Client: The target is MBL fold hydrolase, a bacterial protein.
Target sequence: MTFAGKNALDTPMEGLLSGPTSRLPYQQNVLLRSYVLERPQGNMIVYNSPGVSEAAAAILDRGRPARLLINHAHEAMYRQPALDVPVWVHTKDRAETARSIRIAGTFDKRQMIADDLEVIPTPGHTAGTTSYLWDNGTHRFLFTGDFIWIEDAEWKAVVLDPRSRSDYVASLQRVREIEFDVLVPWGTTETDAPYGLVADQHEKRARIDAVIDRVRAGGSR
Starting binder: MTVEEQAEEALEMMEAGLPKEALRGMPDDVFDRLVDLATTAADLQRLAMAATPEQFERLAQKRQ

Predicted starting complex, target first:
């Protein structure tokens, strides 16, 4: 049984189950979400946010998740979630994340962690930034966190350190060649959908090429 | 030292890789000024990561 209202899980599109939104404290038109991957083999959570703690009862009602998958260390600004779940992050972001969140395990390479779920390191935003590719039978979702986000319907980077720009471009080039039809960032603006659905792989590649062009031109987004 | 000078010194300390040290024991008025000075995405991220729960909430309120 789930509570109606703020502690309930939402379905922003078919196949995508999200917790309550939280506002990014220093850019308050940006809404952050955590996602529940509802799977017969066992549920997973992608991204940390206050929504995990707020929806903990509703999440457990769907089945205790096996892991919470972190895209990058800055999700630790929200500290330890109030849900007992093993938290996993890339090795290169472990030390910073572990200051605030108990880490149960790490990833160090591109790998499948289930038949339907792939871990894809995409460094650039942070050294350990990692995207997750989930195929639920209907859609192939790429959870990009802060690697690619959405503002005014445009796909954008978040370059924090200019010295990481070449790694960012290399990661974008890799993702350009990965088949997916729904981009799911950690945050989108409050006037955007929480996802980017593309009509085909030609559109998907064009959107990624636009991000590459801006990053190569010295942009931070 | 003035509020302005304390906030500027804290910003330099954060940028040098010591954000928790910079924020330790910081008075609220100095913190508010530091938030005003933290204009880059990187500085705001450092601040959010190092802030106490009270400071984090104060950051969110000030940036509204």
């Amino acid at each position: 049984m789930t509570f109606a209202g703020k502690n309930a899980l939402d379905t922003p599109m078919e196949g995508l189950l999200s917790g309550p939104t939280s506002r990014l404290p220093y850019q308050q038109n940006v809404l952050l979400r955590s996602y529940v991957l509802e799977r017969p083999q066992g549920n997973m959570i992608v991204y940390n946010s206050p929504g995990v703690s707020e929806a903990a009862a509703a999440i457990l009602d769907r089945g205790r998740p096996a892991r919470l998958l972190i895209n990058h260390a800055h999700e630790a600004m929200y500290r330890q979630p109030a849900l007992d779940v093993p938290v996993w992050v890339h090795t290169k972001d472990r030390a910073e994340t572990a200051r605030s969140i108990r880490i149960a395990g790490t990833f160090d390479k591109r790998q499948m962690i289930a038949d339907d779920l792939e871990v894809i390191p995409t460094p650039g935003h942070t050294a350990g930034t990692t995207s997750y590719l989930w195929d639920n039978g209907t859609h192939r979702f790429l959870f990009t966190g802060d690697f690619i986000w959405i503002e005014d319907a445009e796909w954008k980077a978040v370059v924090l350190d200019p010295r990481s720009r070449s790694d960012y471009v290399a990661s974008l080039q890799r993702v350009r060649e990965i088949e997916f039809d729904v981009l799911v960032p950690w945050g989108t603006t409050e006037t955007d959908a929480p996802y980017g659905l593309v009509a085909d792989q030609h559109e998907k590649r064009a959107r990624i090429d636009a991000v590459i062009d801006r990053v190569r031109a010295g942009g931070s987004r | 030292m003035t509020v302005e000078e304390q906030a500027e010194e804290a910003l330099e300390m954060m940028e040098a890789g010591l954000p928790k040290e910079a924020l330790r024991g910081m008075p609220d008025d100095v913190f508010d000024r530091l938030v005003d000075l933290a204009t880059t995405a990187a500085d705001l991220q450092r601040l959010a990561m190092a802030a106490t729960p009270e400071q984090f909430e104060r950051l969110a309120q000030k940036r509204q």

Consultant: Structures and outcomes alike are computed, not measured: they are forecasts of binding that rest on a model's own scoring of the interface.

Client: Is the binder predicted to bind better or worse after Leu18Asp, Met26Val, Met49Pro and Ala60Arg? In the starting design, the binder's Leu18 and Met26 sit in loops with no steady contact. Met49, in helix 4, packs against the target's His74, Ala76, Met77 and Glu96. Ala60, in helix 5, rests on Pro25 and hydrogen-bonds to Gln28 through its backbone.

Consultant: Worse, apparently, and the predicted drop is large. The mutant has no reliable modelled placement, so its new contacts can't be read. Proline tends to break helices, which may be part of the trouble at 49, but the four changes can't be separated. The starting design remains the incumbent.

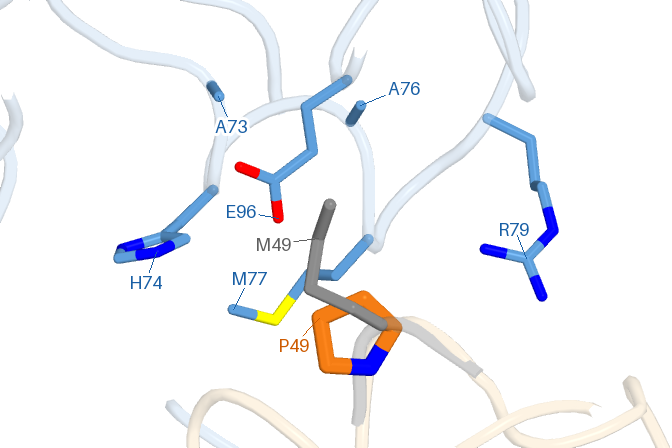
Close-up of Met49Pro, laid onto the earlier design's pose, with the old side chain gray, the new one orange and the target's residues, including His74, Met77 and Glu96, blue. In every panel, a dashed line is a polar contact in that particular model; the text counts only contacts that most of the models share.

Client: Evaluate Phe56Ile with Arg63Ile, both in helix 5. Phe56 packs on the target's Pro25, Met77 and Tyr78. Arg63 lies against Tyr26, and its side chain hydrogen-bonds to that residue's backbone.

Consultant: The mutant probably underperforms the incumbent by a wide margin, and the model can't settle on how it docks. Isoleucine has neither an aromatic ring to replace Phe56 nor a polar group to replace Arg63's hydrogen bond. Either loss could matter. The incumbent stays.

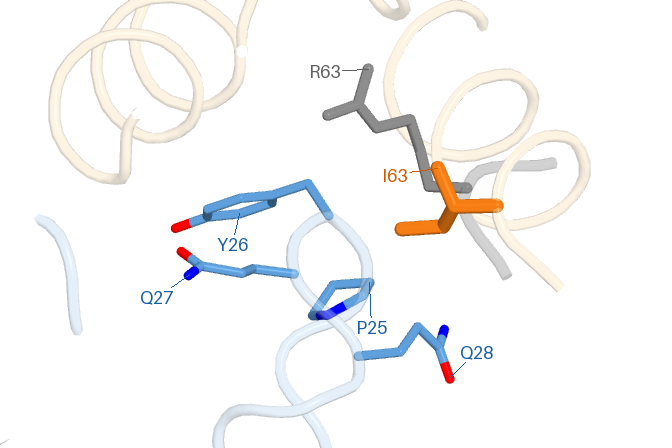
Close-up of Arg63Ile beside the target's Pro25, Tyr26, Gln27 and Gln28.

Client: What happens to predicted binding when the binder carries Ala42Leu and Leu44Gln? Both positions are in helix 4. Ala42 only grazes the target's Leu160, while Leu44 packs on Tyr26.

Consultant: Binding probably deteriorates, and severely. No trustworthy set of new contacts emerges. Gln44 is more polar than the leucine it replaces, which may suit packing on Tyr26 less well, though the bulkier Leu42 could also be to blame. Neither change is kept.

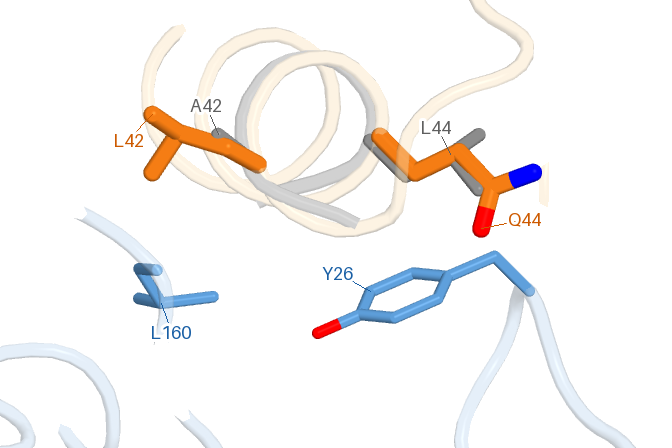
Close-up of Ala42Leu and Leu44Gln, laid onto the earlier design's pose, with the target's Tyr26 and Leu160.

Client: Compare the Leu44Val, Gln45Ser, Ala48Ile mutant with the incumbent: which is predicted to bind more tightly? All three changes fall in helix 4. Leu44 packs on Tyr26, Gln45 hydrogen-bonds to Tyr26 and His74 and packs on His74, and Ala48 sits against Tyr26 and Met77.

Consultant: The incumbent is, by a large margin. The mutant's position on the target is too uncertain to interpret. All three changes alter side-chain size at the interface: Val44 and Ser45 are smaller, Ile48 larger. That may upset the fit, but no single change can be blamed.

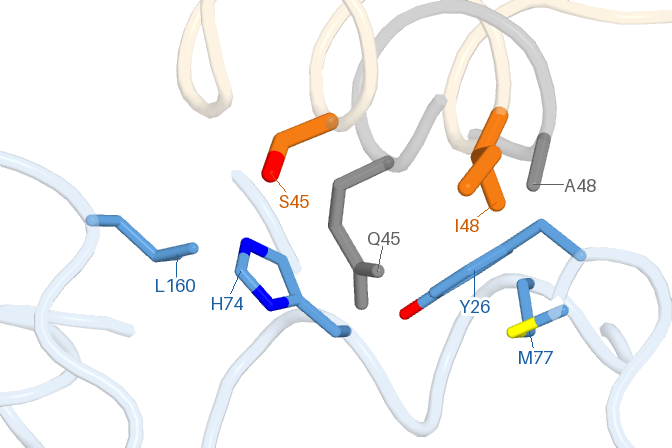
Close-up of Gln45Ser and Ala48Ile near the target's Tyr26, His74, Met77 and Leu160.

Client: Is the Ala41Pro, Leu59His mutant predicted to bind less or more avidly than the incumbent? Ala41, in helix 4, makes only slight contact with the target's Leu160. Leu59, in helix 5, packs on Pro25 and Tyr26.

Consultant: Less avidly, and the forecast is far below the incumbent. The new residues have no dependable modelled contacts. Pro41 may disturb helix 4, and His59 is more polar than leucine; the pair doesn't show which matters more. The incumbent is unchanged.

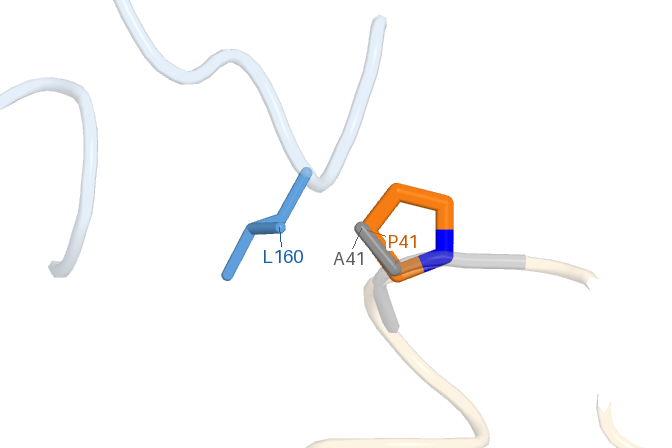
Close-up of Ala41Pro, laid onto the earlier design's pose, with the target's Leu160.

Client: How does a mutant with Met49Pro and Leu59Ile fare? Met49 still packs on the target's His74, Ala76, Met77 and Glu96, and Leu59 on Pro25 and Tyr26.

Consultant: It is predicted to fare much worse, again without a clear docked arrangement. Ile59 is as greasy as leucine, so the proline within helix 4 is the more obvious suspect. That remains an inference, because the changes come together. Both are dropped.

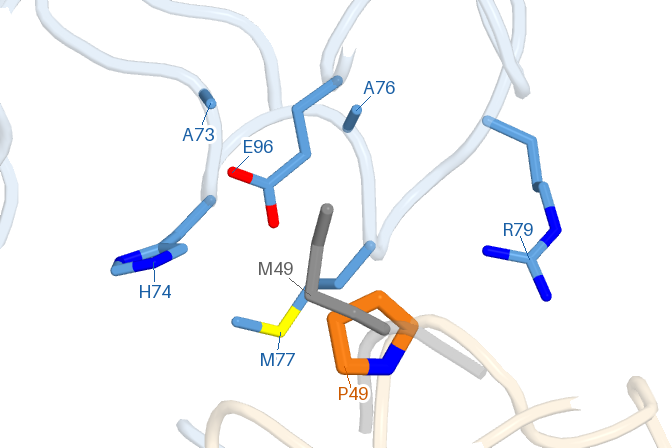
Close-up of Met49Pro, laid onto the earlier design's pose, with the target's Ala73, His74, Ala76, Met77, Arg79 and Glu96.

Client: Is binding expected to be better or worse after Met26Leu, Met49Phe and Ala60Glu? Met26 has no steady contact. Met49 has the contacts just described, and Ala60 packs on Pro25 with a backbone hydrogen bond to Gln28.

Consultant: Better, by prediction. This mutant becomes the incumbent, carrying Leu26, Phe49 and Glu60 forward. Phe49 packs on the target's Tyr26, His74 and Met77. Glu60 keeps Pro25 but loses the bond to Gln28, and Leu26 still touches nothing steadily.

The whole pose shifts too. Ala41 now packs on Trp149, Leu44 moves from Tyr26 to Gln27, and Gly17's backbone hydrogen-bonds to Arg163. Gln45 no longer packs on His74, nor Ala48 on Met77. Phe49's aromatic ring may suit Tyr26 and His74, but the gain belongs to the set.

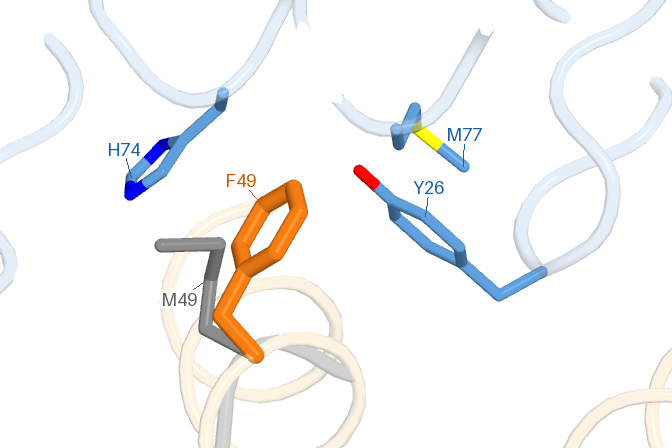
Close-up of Met49Phe, with the old binder laid onto the new pose, near the target's Tyr26, His74 and Met77.

Client: Evaluate Leu59Tyr with Arg63Lys against this incumbent. Both helix 5 residues now pack on the target's Tyr26.

Consultant: The mutant probably falls far short of it, and its contacts can't be modelled with confidence. Lys63 keeps the positive charge, so charge alone doesn't appear to rescue the pair. Tyr59 is bulkier and more polar than leucine, which may spoil the packing. The incumbent holds.

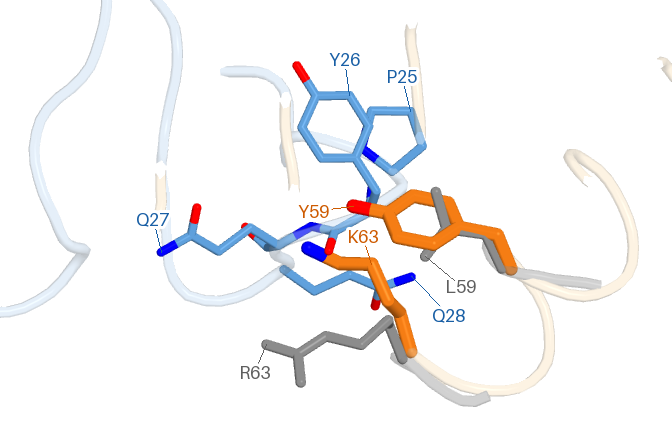
Close-up of Leu59Tyr and Arg63Lys, laid onto the earlier design's pose, with the target's Pro25, Tyr26, Gln27 and Gln28.

Client: What happens to predicted binding with Ala48Glu and Glu60Gln? Ala48, in helix 4, packs on the target's Tyr26; Glu60, in helix 5, packs on Pro25.

Consultant: Binding probably deteriorates sharply, with no clear replacement contacts. Glu48 puts a larger, charged side chain where a small one rests against Tyr26, a plausible source of trouble. Gln60 removes a negative charge, and its share is unknown. Neither is carried forward.

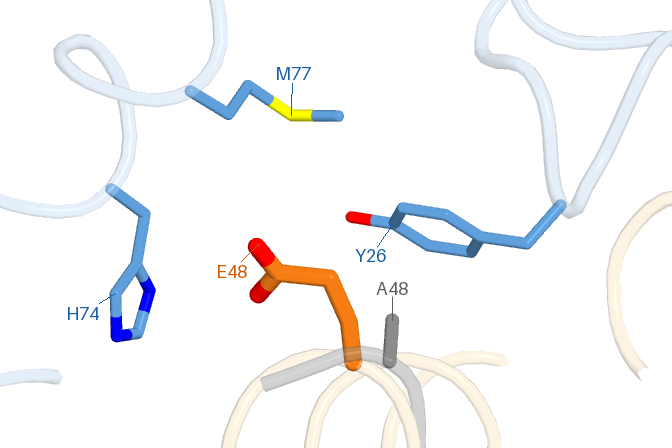
Close-up of Ala48Glu, laid onto the earlier design's pose, with the target's Tyr26, His74 and Met77.

Client: Compare the Ala42Met, Leu44Met, Gln45Leu, Leu59Gln mutant with the incumbent: which is the tighter binder, as predicted? Ala42 lightly touches the target's Val158, Val159, Leu160 and Ser220. Leu44 packs on Gln27, and Leu59 on Tyr26. Gln45 packs on Tyr26 and hydrogen-bonds to His125.

Consultant: The incumbent is, by a wide predicted margin; the mutant has no firm docked position. Leu45 can't make the side-chain hydrogen bond that Gln45 offers His125, while Gln59 places a polar group against Tyr26. Those two swaps look unhelpful, but four changes together isolate nothing.

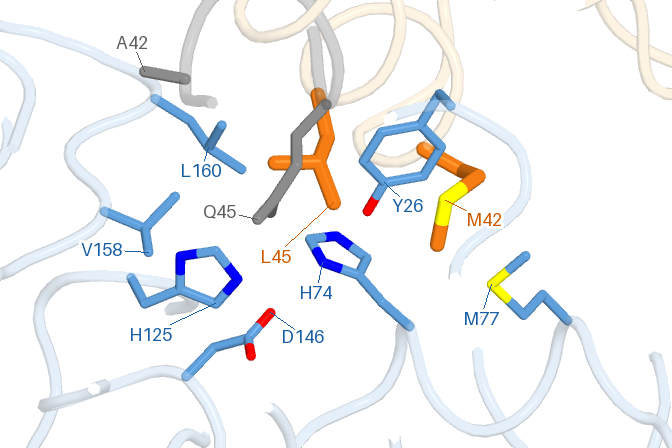
Close-up of Gln45Leu and Ala42Met near target residues including Tyr26, His125, Asp146 and Leu160.

Client: Is the Phe49Asn, Glu60His mutant predicted to be less or more avid than the incumbent? Phe49 packs on the target's Tyr26, His74 and Met77, and Glu60 on Pro25.

Consultant: Much less avid, according to the prediction, and the interface is no longer well defined. Asn49 is smaller, polar and not aromatic, so it probably can't replace Phe49's packing. His60 also changes the charge beside Pro25, so the blame may be shared. The incumbent remains.

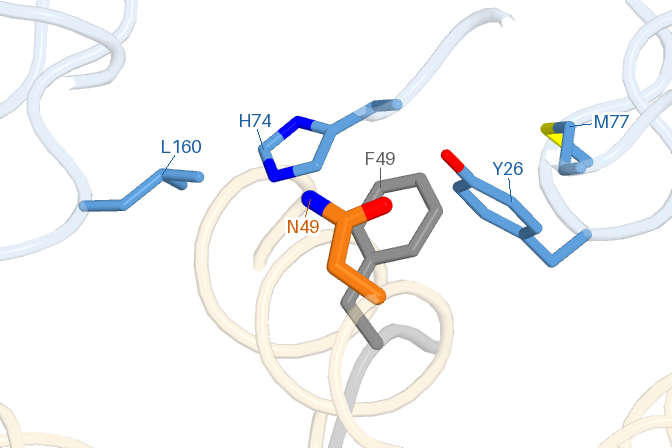
Close-up of Phe49Asn near the target's Tyr26, His74, Met77 and Leu160.

Client: How does the mutant with Gln45Arg and Leu59Phe fare? Gln45 packs on Tyr26 and hydrogen-bonds to the target's His125; Leu59 packs on Tyr26.

Consultant: Far worse, as modelled, with no interpretable new contacts. Arg45 is longer and positively charged, which may not suit the spot Gln45 fills beside His125. Phe59 is greasy but bulkier than leucine, and its effect can't be separated. Both changes are discarded.

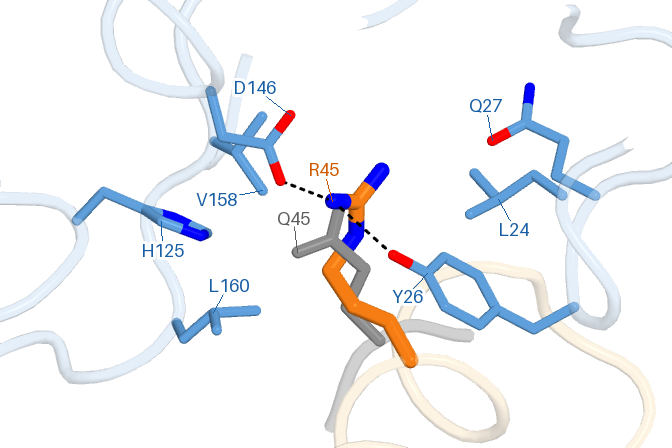
Close-up of Gln45Arg near target residues including Tyr26, Gln27, His125, Asp146 and Leu160.

Client: Does the model expect better or worse binding after Glu9Arg and Glu54Lys? Glu9 is in helix 1 and Glu54 in helix 5, and neither has a steady target contact.

Consultant: Better, it is predicted, so Arg9 and Lys54 join the incumbent. Neither new residue touches the target steadily. Elsewhere, the binder's Arg46 gains a hydrogen bond to the target's Ser220. Both changes replace a negative charge with a positive one, but the contacts don't show how that would help.

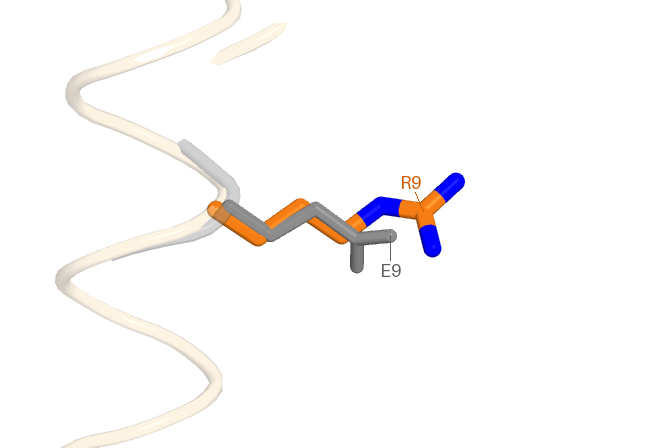
Close-up of Glu9Arg, with no target residue close enough to be drawn.

Client: Evaluate Ala42Glu, Leu44Gln and Leu59Phe. Ala42 still only brushes the target's Val158, Val159, Leu160 and Ser220, Leu44 packs on Gln27, and Leu59 on Tyr26.

Consultant: The mutant probably underperforms the incumbent badly, and its placement is unresolved. Glu42 brings bulk and charge to a position that lies near greasy Val158, Val159 and Leu160, which may be unfavorable. Gln44 and Phe59 may contribute as well. The incumbent keeps its alanine and both leucines.

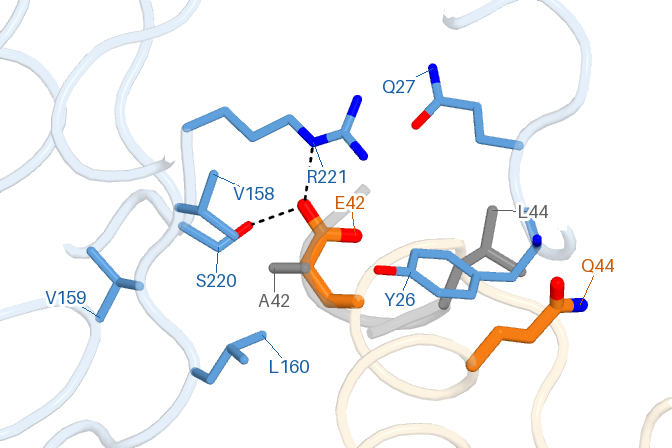
Close-up of Ala42Glu and Leu44Gln near target residues including Tyr26, Gln27, Val159, Leu160 and Ser220.

Client: What happens to predicted binding with Val3Ile, Pro19Ala, Asp28Pro and Glu57Lys? They lie in helices 1, 2, 3 and 5 respectively, and none of the old residues holds a steady target contact.

Consultant: Binding probably improves, and all four changes enter the incumbent. The new residues don't contact the target steadily either, so the interface doesn't explain the gain. An indirect effect on the binder's fold or charge is possible, but nothing here singles out one change.

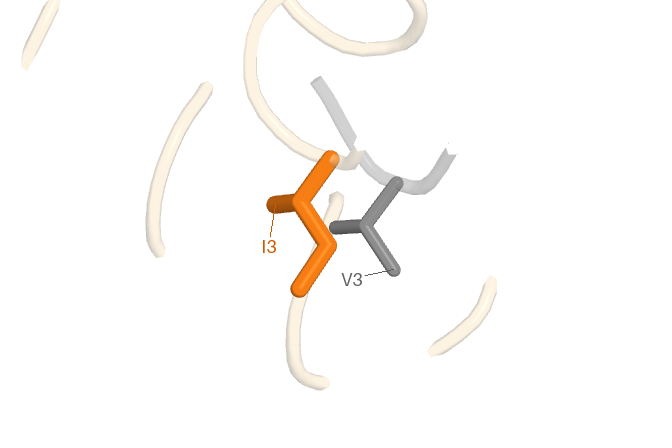
Close-up of Val3Ile, with no target residue close enough to be drawn.

Client: Compare the Gln45Met, Glu60Arg mutant with the incumbent: which is expected to bind more tightly? Gln45 now packs on Tyr26 and hydrogen-bonds to the target's His125 and Asp146. Glu60 packs on Pro25.

Consultant: The incumbent is, by a large predicted margin. Here the new contacts can be read: Met45 packs on Tyr26, His125, Val158 and Leu160, and Arg60 still rests on Pro25. Met45 gains greasy contact but gives up both hydrogen bonds, a likely cost. The reversed charge at 60 may also count.

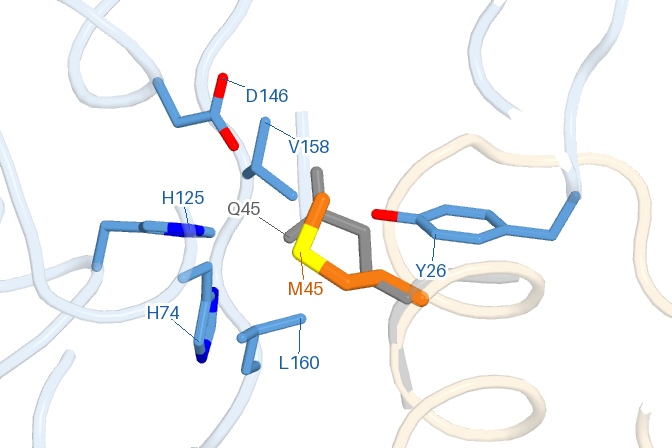
Close-up of Gln45Met near the target's Tyr26, His74, His125, Asp146, Val158 and Leu160.

Client: Is the Ala41Ser, Phe56Tyr, Arg63Leu mutant predicted to be less or more avid than the incumbent? Ala41 packs on the target's Trp149, while Phe56 and Arg63 both pack on Tyr26.

Consultant: Less avid, by a plain predicted margin. Ser41 keeps Trp149 and adds a hydrogen bond to Gln27, and Leu63 still packs on Tyr26. Tyr56, however, has only faint contact with Pro25, Tyr26 and Met77, and the unchanged Leu59 loses Tyr26. The weaker packing probably outweighs the added bond. The incumbent stands.

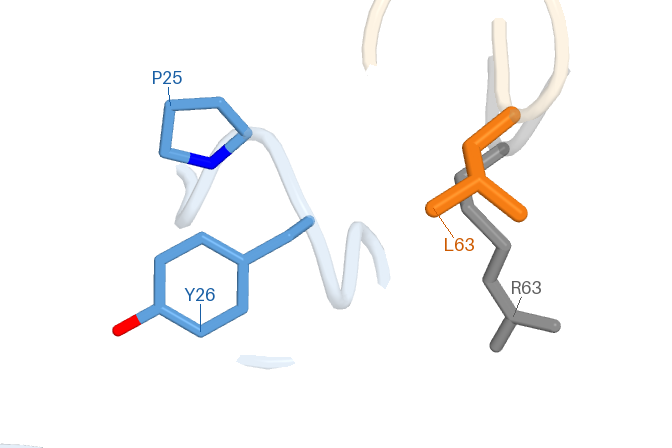
Close-up of Arg63Leu near the target's Pro25 and Tyr26.

Client: Which design is the overall best, then?

Consultant: The incumbent, predicted to be far better than the start. It carries Val3Ile, Glu9Arg, Pro19Ala, Met26Leu, Asp28Pro, Met49Phe, Glu54Lys, Glu57Lys and Ala60Glu.
Final binder: MTIEEQAERALEMMEAGLAKEALRGLPPDVFDRLVDLATTAADLQRLAFAATPKQFKRLEQKRQ

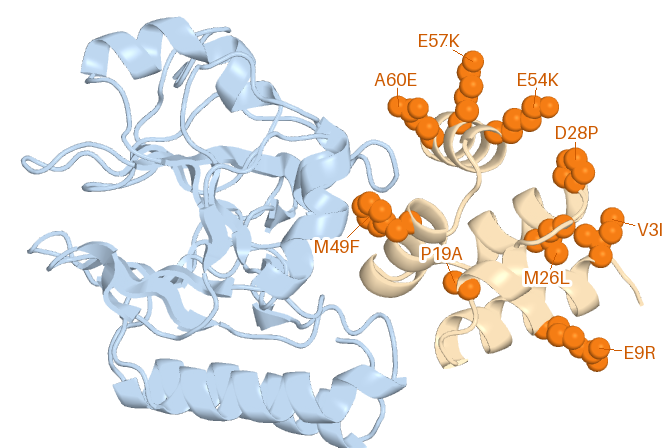
The whole final complex, with the target pale blue, the binder pale orange and the side chains that differ from the start shown as orange spheres.

Client: What does this target want from a binder?

Consultant: The predictions favor two helices, 4 and 5, gathered around the target's Tyr26. Leu59, Phe56 and Phe49 supply greasy packing there, and Phe49 also reaches His74 and Met77. Every replacement tried at 59, whether polar, aromatic or isoleucine, comes in a losing set, so leucine is the safer choice.

Helix 4 favors small residues at 41, 42 and 48, leucine at 44 against Gln27, and glutamine at 45, where it can both pack on Tyr26 and hydrogen-bond to His125 and Asp146. Arg46 is worth keeping: it hydrogen-bonds to Ser220 and to the backbone of Val159 and Leu160. In helix 5, Arg63 packs on Tyr26 and Glu60 on Pro25, and no substitute tried for either belongs to a winning set.

The predictions advise against proline at 41 or 49, bulk or charge at 42 and 48, and trading Gln45's hydrogen bonds for grease. These lessons stay tentative, because every mutant combines several changes. Changes away from the interface can also accompany predicted gains, even when the contacts don't say why.